Student: Which surface of the target does this nanobody cover? The target is a type II toxin-antitoxin system RelE/ParE family toxin from Cytophagales.

Target sequence: MQKNLEYDVEFTFHAREDIREIVLWYRNEVEGLEDRFLISLKSSIDLIARNPTNYQVNFGVIRSILLNRFPYRVYYFIEEKVIKILAVIHLKRSPRYIRKRLK

Starting nanobody: DVQLQESGGGLVQAGGSLRLSCAASGSKLSFAIMGWWRQAPGKEREFVARINMFGFTDLADSVKGRFTISIDSAENTLALQMNRLKPEDTAVYYCFAKSDREYWGQGTQVTVSS

Co-folded model of the target and the binder:
């Protein structure tokens, strides 16, 4: 019944670029598939915004959530009442790659 | 619980312009996909334009170059700027928004006279 714990969500420049590249890639593969990716992304961001501490801590203070039906993780951290989306990275990327992106 | 409401329709002469707006009640206009569809009398509803949450747009071939879709973050509205209107653009225009659920407005009439 309480709704006073919602967080604002901000995307870094690099997170927005990640998403742009993914959207273009899926659109070129199958017209309309980019919409399904965006719906999954929006759903995950909404879940994070409602319960941002509910998801796995991966690297220091950085947390992540796995997208439904798409092989990507959303990486974020919490700063007061703001959730900062840092990156959207394919599951096949190495841990080393991910650490470099999130430094 | 979310309701979409269109505005800005009306009667205009061919060659004129109209700007449609769509506002959401009960929520910020924060959907994965938003857009406009239209339906002329006796015809099926057809796609006009869409915009996603990151600003990528697509328009139907029949309106490309004449219509522009945008989100006004300050007003929390989805807009459709319609220029160089033709009688063939006469229709009820519906706002559409989608994330996990689909939402449709009740429609606004646009009538283009020759």
């Amino acid at each position: 019944m309480q709704k006073n714990l919602e967080y604002d969500v901000e995307f870094t420049f690099h997170a927005r670029e990640d998403i742009r590249e993914i959207v273009l890639w899926y659109r070129n593969e199958v017209e309309g598939l980019e919409d399904r990716f965006l719906i999954s992304l929006k759903s995950s961001i909404d879940l994070i915004a409602r319960n941002p501490t509910n998801y796995q801590v991966n690297f220091g203070v950085i947390r992540s959530i796995l997208l439904n039906r798409f092989p990507y993780r959303v990486y974020y951290f919490i700063e007061e009442k703001v959730i900062k989306i840092l990156a959207v990275i394919h599951l096949k990327r190495s841990p080393r790659y991910i650490r470099k992106r999130l430094k | 619980d979310v309701q979409l409401q269109e505005s800005g329709g009306g009667l205009v002469q061919a060659g004129g312009s109209l700007r449609l707006s769509c506002a959401a009640s009960g929520s910020k206009l924060s959907f994965a996909i938003m857009g406009w569809w239209r339906q002329a009398p006796g015809k099926e509803r057809e796609f006009v334009a869409r915009i996603n949450m990151f600003g990528f747009t697509d328009l139907a071939d029949s309106v490309k170059g004449r219509f522009t879709i945008s989100i006004d973050s300050a007003e929390n509205t989805l807009a459709l700027q319609m220029n160089r209107l033709k009688p063939e653009d006469t229709a009820v225009y519906y706002c559409f928004a989608k994330s996990d659920r689909e939402y449709w407005g009740q429609g606004t009439q646009v009538t283009v006279s020759s």

Tutor: It covers a mostly helical face, where hydrophobic side chains lie among charged ones. Every structure and outcome here is a computed prediction, with no experiment to confirm it. Each round mutates the reference, meaning the best binder so far, and is compared with it.

Student: What does A32N do in CDR1?

Tutor: The modelled interaction gets much weaker. The binder's Ala32 nestles against the target's Leu38, Ile39 and Lys42, whereas the variant has no reliable placement. Asparagine is probably too large or too polar for this spot.

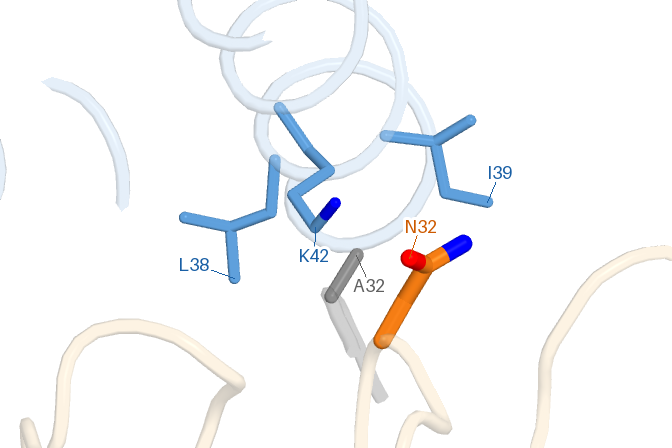
A32N beside target Leu38, Ile39 and Lys42, with the old side chain gray, the new one orange and target residues blue. Here and below, any dashes link polar atoms that lie close in one sampled model; a bond that most other predictions lack is treated as absent in the text.

Student: How about R50Y in CDR2 with S99G in CDR3?

Tutor: They greatly weaken the modelled interaction. Binder Arg50 forms salt bridges with target Glu34 and Asp35, despite the like charge of target Arg27 nearby, while binder Ser99 only grazes the surface. Losing those bridges is a plausible cause, but the variant's position is uncertain and the mutations are not separated.

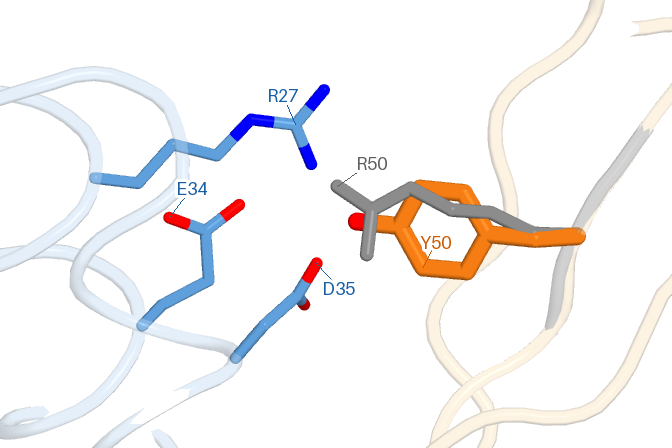
R50Y laid onto the earlier pose, with target Arg27, Glu34 and Asp35.

Student: And I33P together with F56Y?

Tutor: Again the modelled interaction is far weaker. In the reference, Ile33 rests against target Asp35 and Ile39, and CDR2's Phe56 against target Arg20 and Val23. The variant cannot be placed dependably. Proline may distort CDR1, though the tyrosine could also contribute.

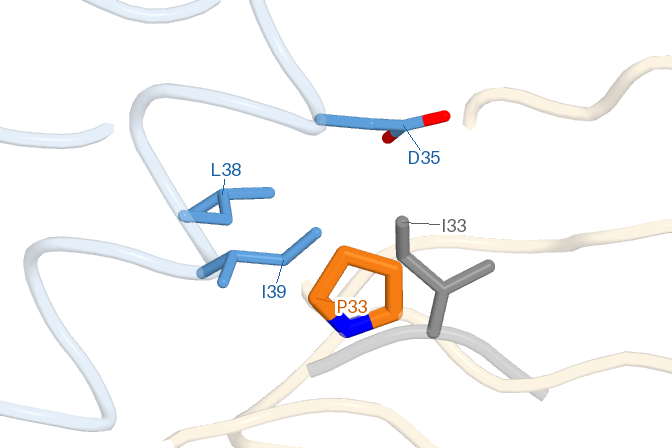
I33P with target Asp35, Leu38 and Ile39.

Student: What happens with F54L in CDR2?

Tutor: The modelled interaction gets stronger, so this becomes the reference. Binder Phe54 touches target Phe11, Ile19, Leu38 and Leu41. Leucine keeps Phe11 and Ile19 and trades the others for target Arg16, including a backbone hydrogen bond. A smaller aliphatic side chain may fit this hydrophobic patch more comfortably than a ring.

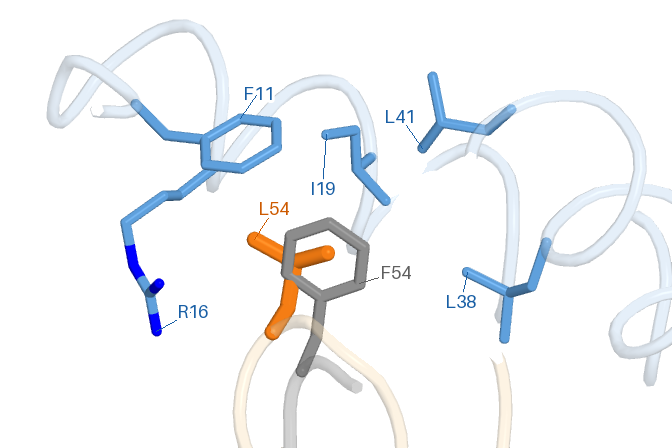
F54L among target Phe11, Arg16, Ile19, Leu38 and Leu41.

Student: With F54L carried forward, what do M53L and S99D do?

Tutor: They leave the modelled interaction about the same. Binder residue 53, in CDR2, stays on target Phe11 and exchanges target Lys42 for Leu38. The binder's new Asp99 forms a salt bridge with target Lys42 but also approaches target Asp46, so attraction and repulsion may cancel.

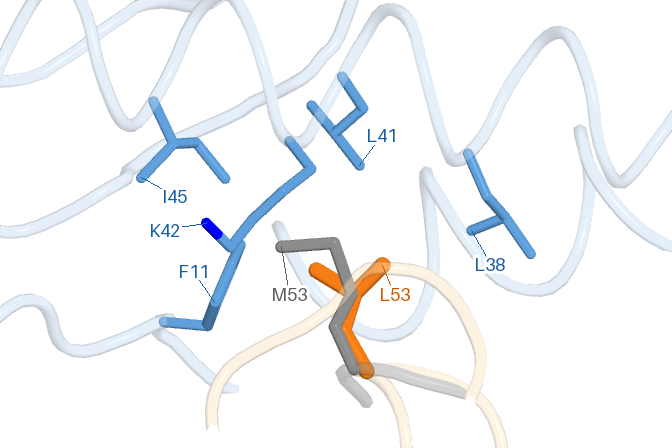
M53L with target Phe11, Leu38, Leu41, Lys42 and Ile45.

Student: What about F31S in CDR1 with D58T in CDR2?

Tutor: This round gives a much weaker modelled interaction. Binder residue 31 only brushes target Lys42 in either form. Binder Asp58's salt bridge with target Arg27 gives way to a threonine hydrogen bond, plus contact with target Glu31. The nanobody also moves, and its Ala32 loses target Ile39 and Lys42. The missing charge pair may be responsible, but F31S cannot be excluded.

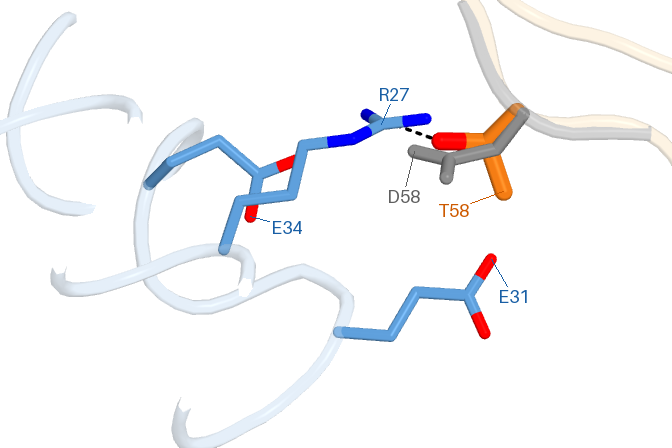
D58T with target Arg27, Glu31 and Glu34, the old binder laid onto the new pose.

Student: And D58M paired with D100R?

Tutor: The modelled interaction gets weaker. Binder Met58 lies against target Arg27 but cannot form a salt bridge. In CDR3, Asp100 hardly reaches target Ile39 and Ser43, while arginine hydrogen-bonds to that serine. Perhaps the new bond cannot repay the lost bridge, although either mutation could carry the cost.

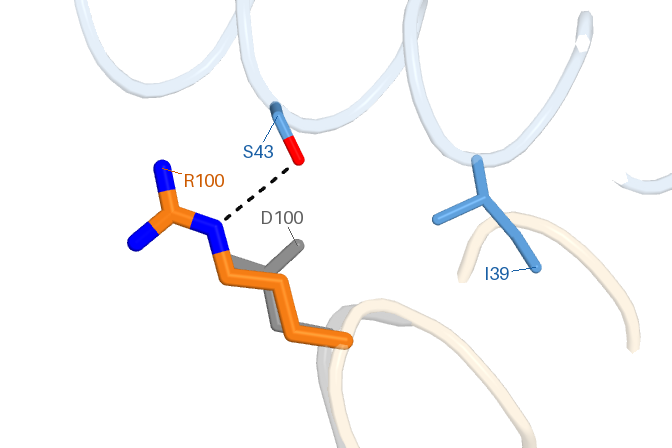
D100R near target Ile39 and Ser43.

Student: What does L54V do?

Tutor: There is little change in the modelled interaction, and the reference keeps Leu54. Valine retains target Ile19 but lets go of target Phe11 and Arg16, backbone hydrogen bond included. Elsewhere, binder Lys28 gains a salt bridge with target Asp8, which may offset those losses.

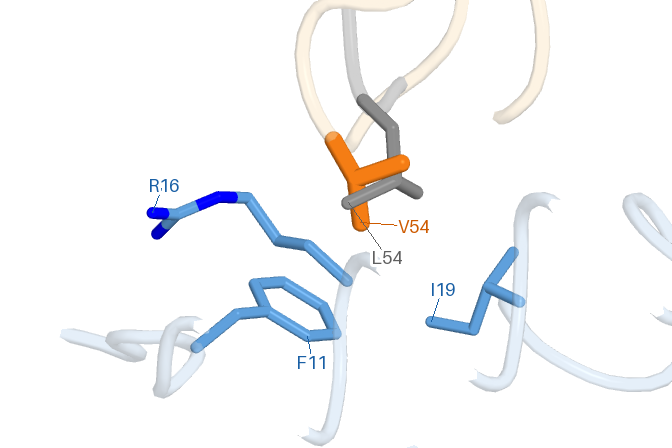
L54V with target Phe11, Arg16 and Ile19.

Student: How does L29R in CDR1 fare?

Tutor: The modelled interaction holds roughly steady. Neither side chain makes a lasting contact with the target. Binder Ser30 loses its backbone hydrogen bond to target Lys42, apparently at little cost.

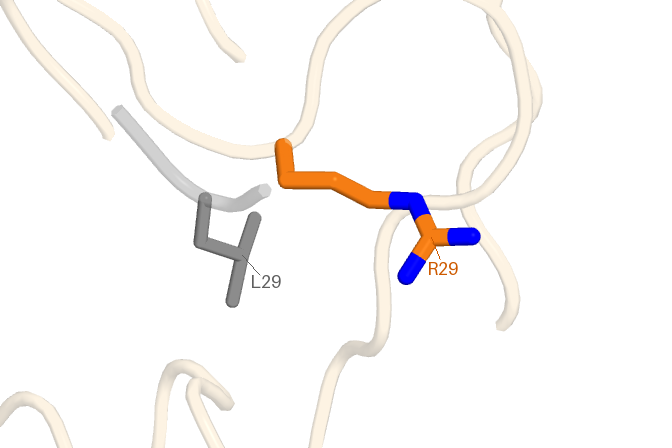
L29R, with the old binder laid onto the new pose and no target residue close enough to draw.

Student: And M53L by itself?

Tutor: It makes no appreciable difference to the modelled interaction, so the reference keeps Met53. Methionine touches target Phe11 and Lys42, and leucine keeps only Phe11. Either hydrophobic side chain seems acceptable here.

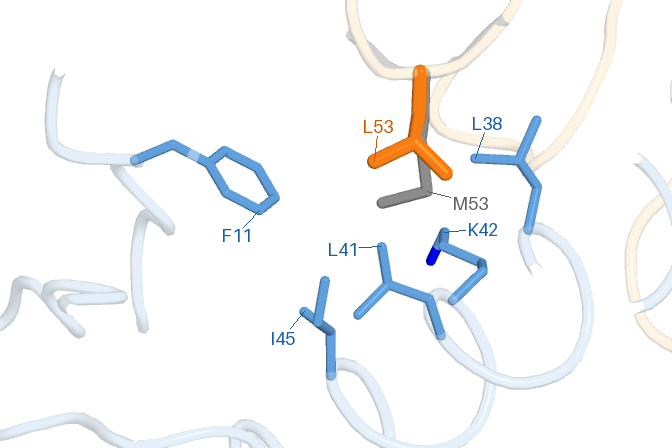
M53L near target Phe11, Leu38, Leu41, Lys42 and Ile45.

Student: What does F56Q do?

Tutor: The modelled interaction is about unchanged, and the mutation is not kept. Binder Phe56 leans on target Arg20, whereas glutamine only skims target Arg20 and Val23. New contacts from binder Lys28 to target Asp8 and binder Met53 to target Leu41 may compensate.

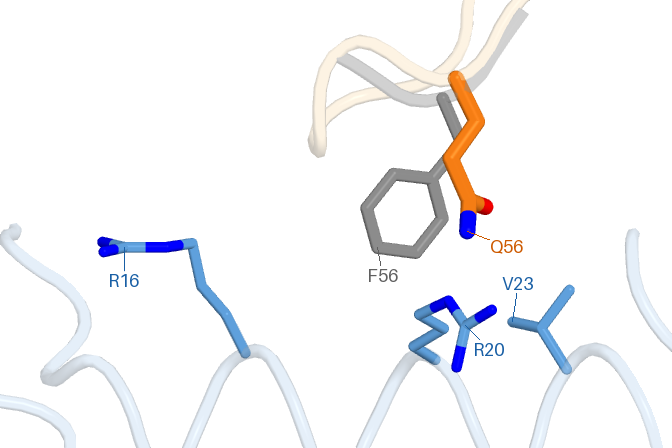
F56Q with target Arg16, Arg20 and Val23.

Student: What if M53L and L54V come together?

Tutor: The modelled interaction gets stronger, and both enter the reference. Binder Leu53 now meets target Phe11 and Leu41, while binder Val54 reaches target Phe11, Arg16 and Ile19 without the backbone hydrogen bond. Binder Phe56 leaves target Arg20 for Leu24 and Arg27. Binder Lys28 pairs with target Asp8, though it also does so with L54V alone. Since neither mutation helps singly, these neighbours probably settle into the hydrophobic patch as a unit.

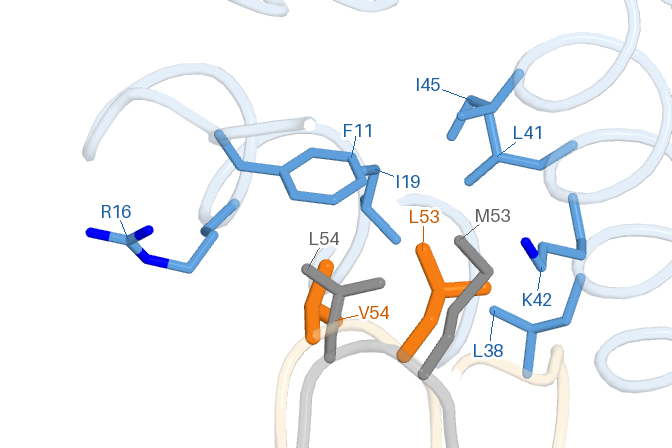
M53L and L54V among target Phe11, Arg16, Ile19, Leu38 and Leu41.

Student: On that reference, what does N52T do in CDR2?

Tutor: The modelled interaction stays about level. Both side chains touch target Leu38. Nearby contacts reshuffle, seemingly in an even trade: binder Leu53, for example, swaps target Phe11 for Lys42.

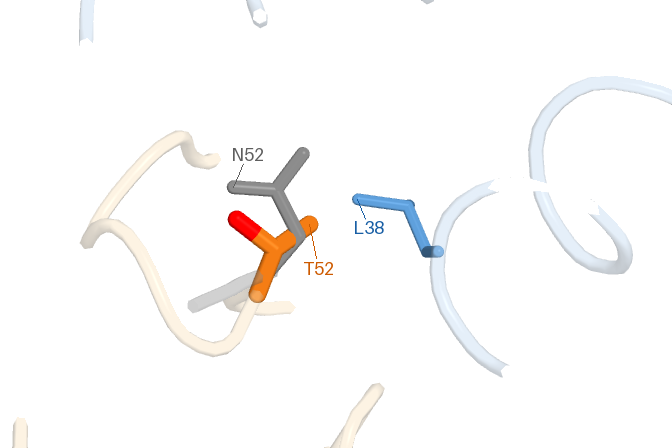
N52T beside target Leu38.

Student: And F31Y?

Tutor: It scarcely alters the modelled interaction. Either ring only grazes target Lys42, so the added hydroxyl appears to find no useful partner.

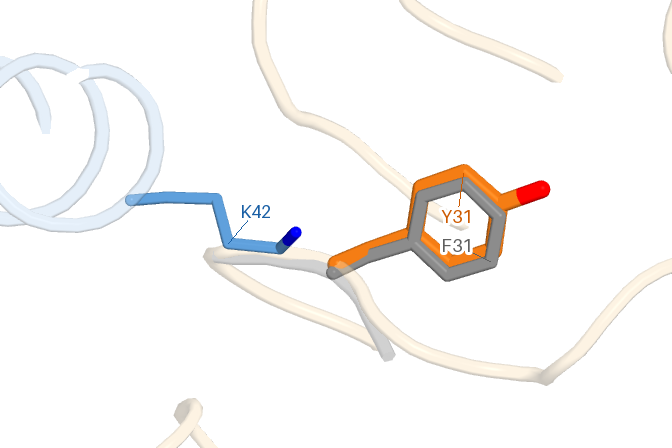
F31Y beside target Lys42.

Student: What about S99D alone?

Tutor: The modelled interaction is much as before. Where serine hardly meets the target, aspartate again pairs with target Lys42 while sitting near target Asp46. The neighbouring like charge may erase the benefit.

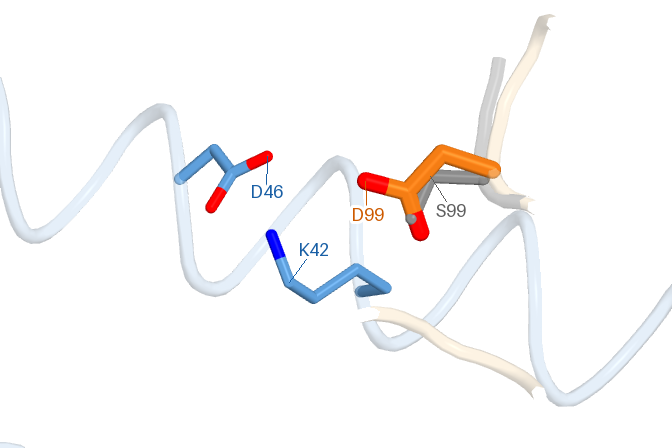
S99D with target Lys42 and Asp46.

Student: How do L53W and D58N fare together?

Tutor: The modelled interaction weakens sharply. Binder Trp53 adds target Leu38 to the existing Phe11 and Leu41 contacts, while binder Asn58 hydrogen-bonds to target Glu34 in place of the bridge to target Arg27. The nanobody shifts, separating its Lys28 from target Asp8 and its Ala32 from target Leu38. Added bulk, lost charge or both could be responsible.

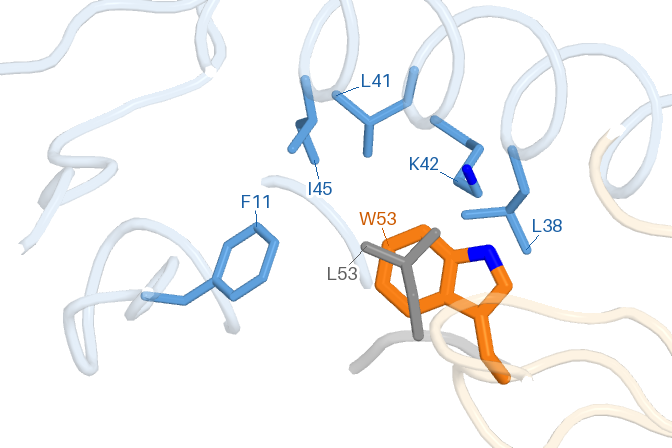
L53W among target Phe11, Leu38, Leu41, Lys42 and Ile45.

Student: What does M34R do in CDR1?

Tutor: It makes the modelled interaction much weaker. Neither residue has a persistent target contact, and the lost bridge from binder Lys28 to target Asp8 hardly explains so large a drop. This position usually points into a nanobody's core, where a charge might disturb the loop's support.

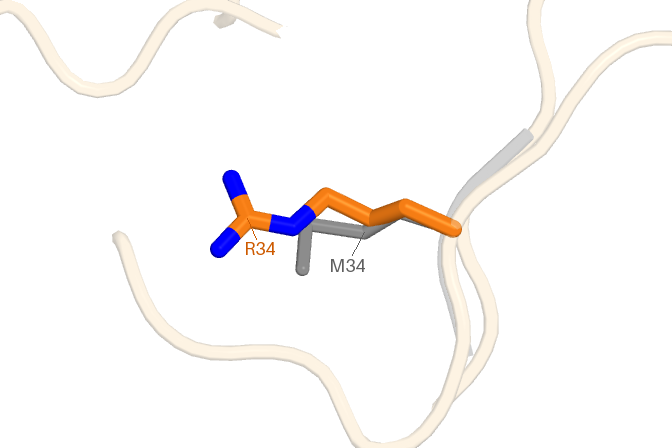
M34R, with no target residue close enough to draw.

Student: And F56L?

Tutor: The modelled interaction remains comparable. Leucine keeps the ring's contacts with target Val23 and Leu24 and exchanges target Arg27 for Arg20. Binder Val54 loses target Phe11 but gains a backbone hydrogen bond to target Arg20. An aromatic ring seems dispensable here.

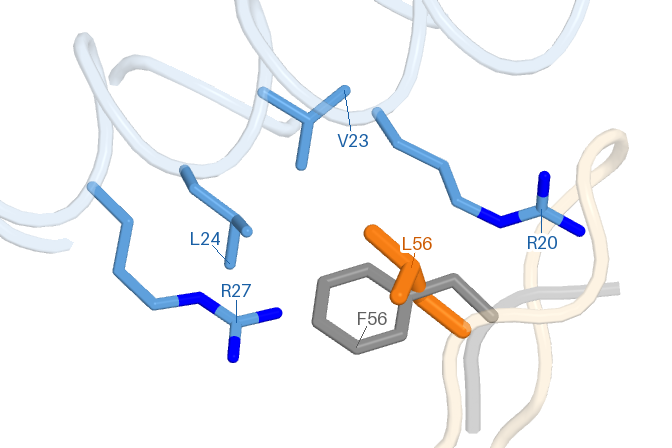
F56L with target Arg20, Val23, Leu24 and Arg27.

Student: Which design is best overall?

Tutor: The one carrying M53L and F54V relative to the start, with a far stronger modelled interaction and a confidently predicted interface.

Its sequence: DVQLQESGGGLVQAGGSLRLSCAASGSKLSFAIMGWWRQAPGKEREFVARINLVGFTDLADSVKGRFTISIDSAENTLALQMNRLKPEDTAVYYCFAKSDREYWGQGTQVTVSS

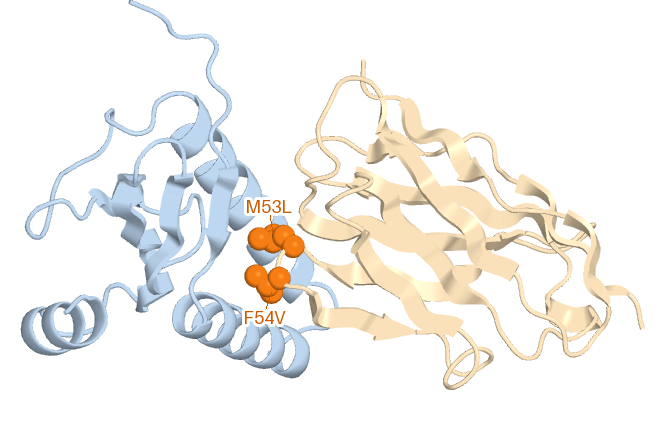
The whole final complex, with the target pale blue, the binder pale orange and the M53L and F54V side chains as orange spheres.

Student: What does this target want from a binder?

Tutor: The predictions favor compact aliphatic side chains at binder positions 53 and 54, with leucine and valine together covering target Phe11, Arg16, Ile19 and Leu41. They also favor a small Ala32 on the binder, against target Leu38, Ile39 and Lys42.

Around that core, they favor keeping complementary charges: binder Arg50 with target Glu34 and Asp35, and binder Asp58 with target Arg27, although that evidence comes only from paired mutations. The binder's Lys28, Ser30, Ile33 and Lys98 add further contacts, and its positions 29, 52, 56 and 99 tolerate some change.

On the binder, the predictions argue against asparagine at 32 and arginine at 34 and, less directly, against proline at 33, tryptophan at 53 and removing the charge at 50 or 58.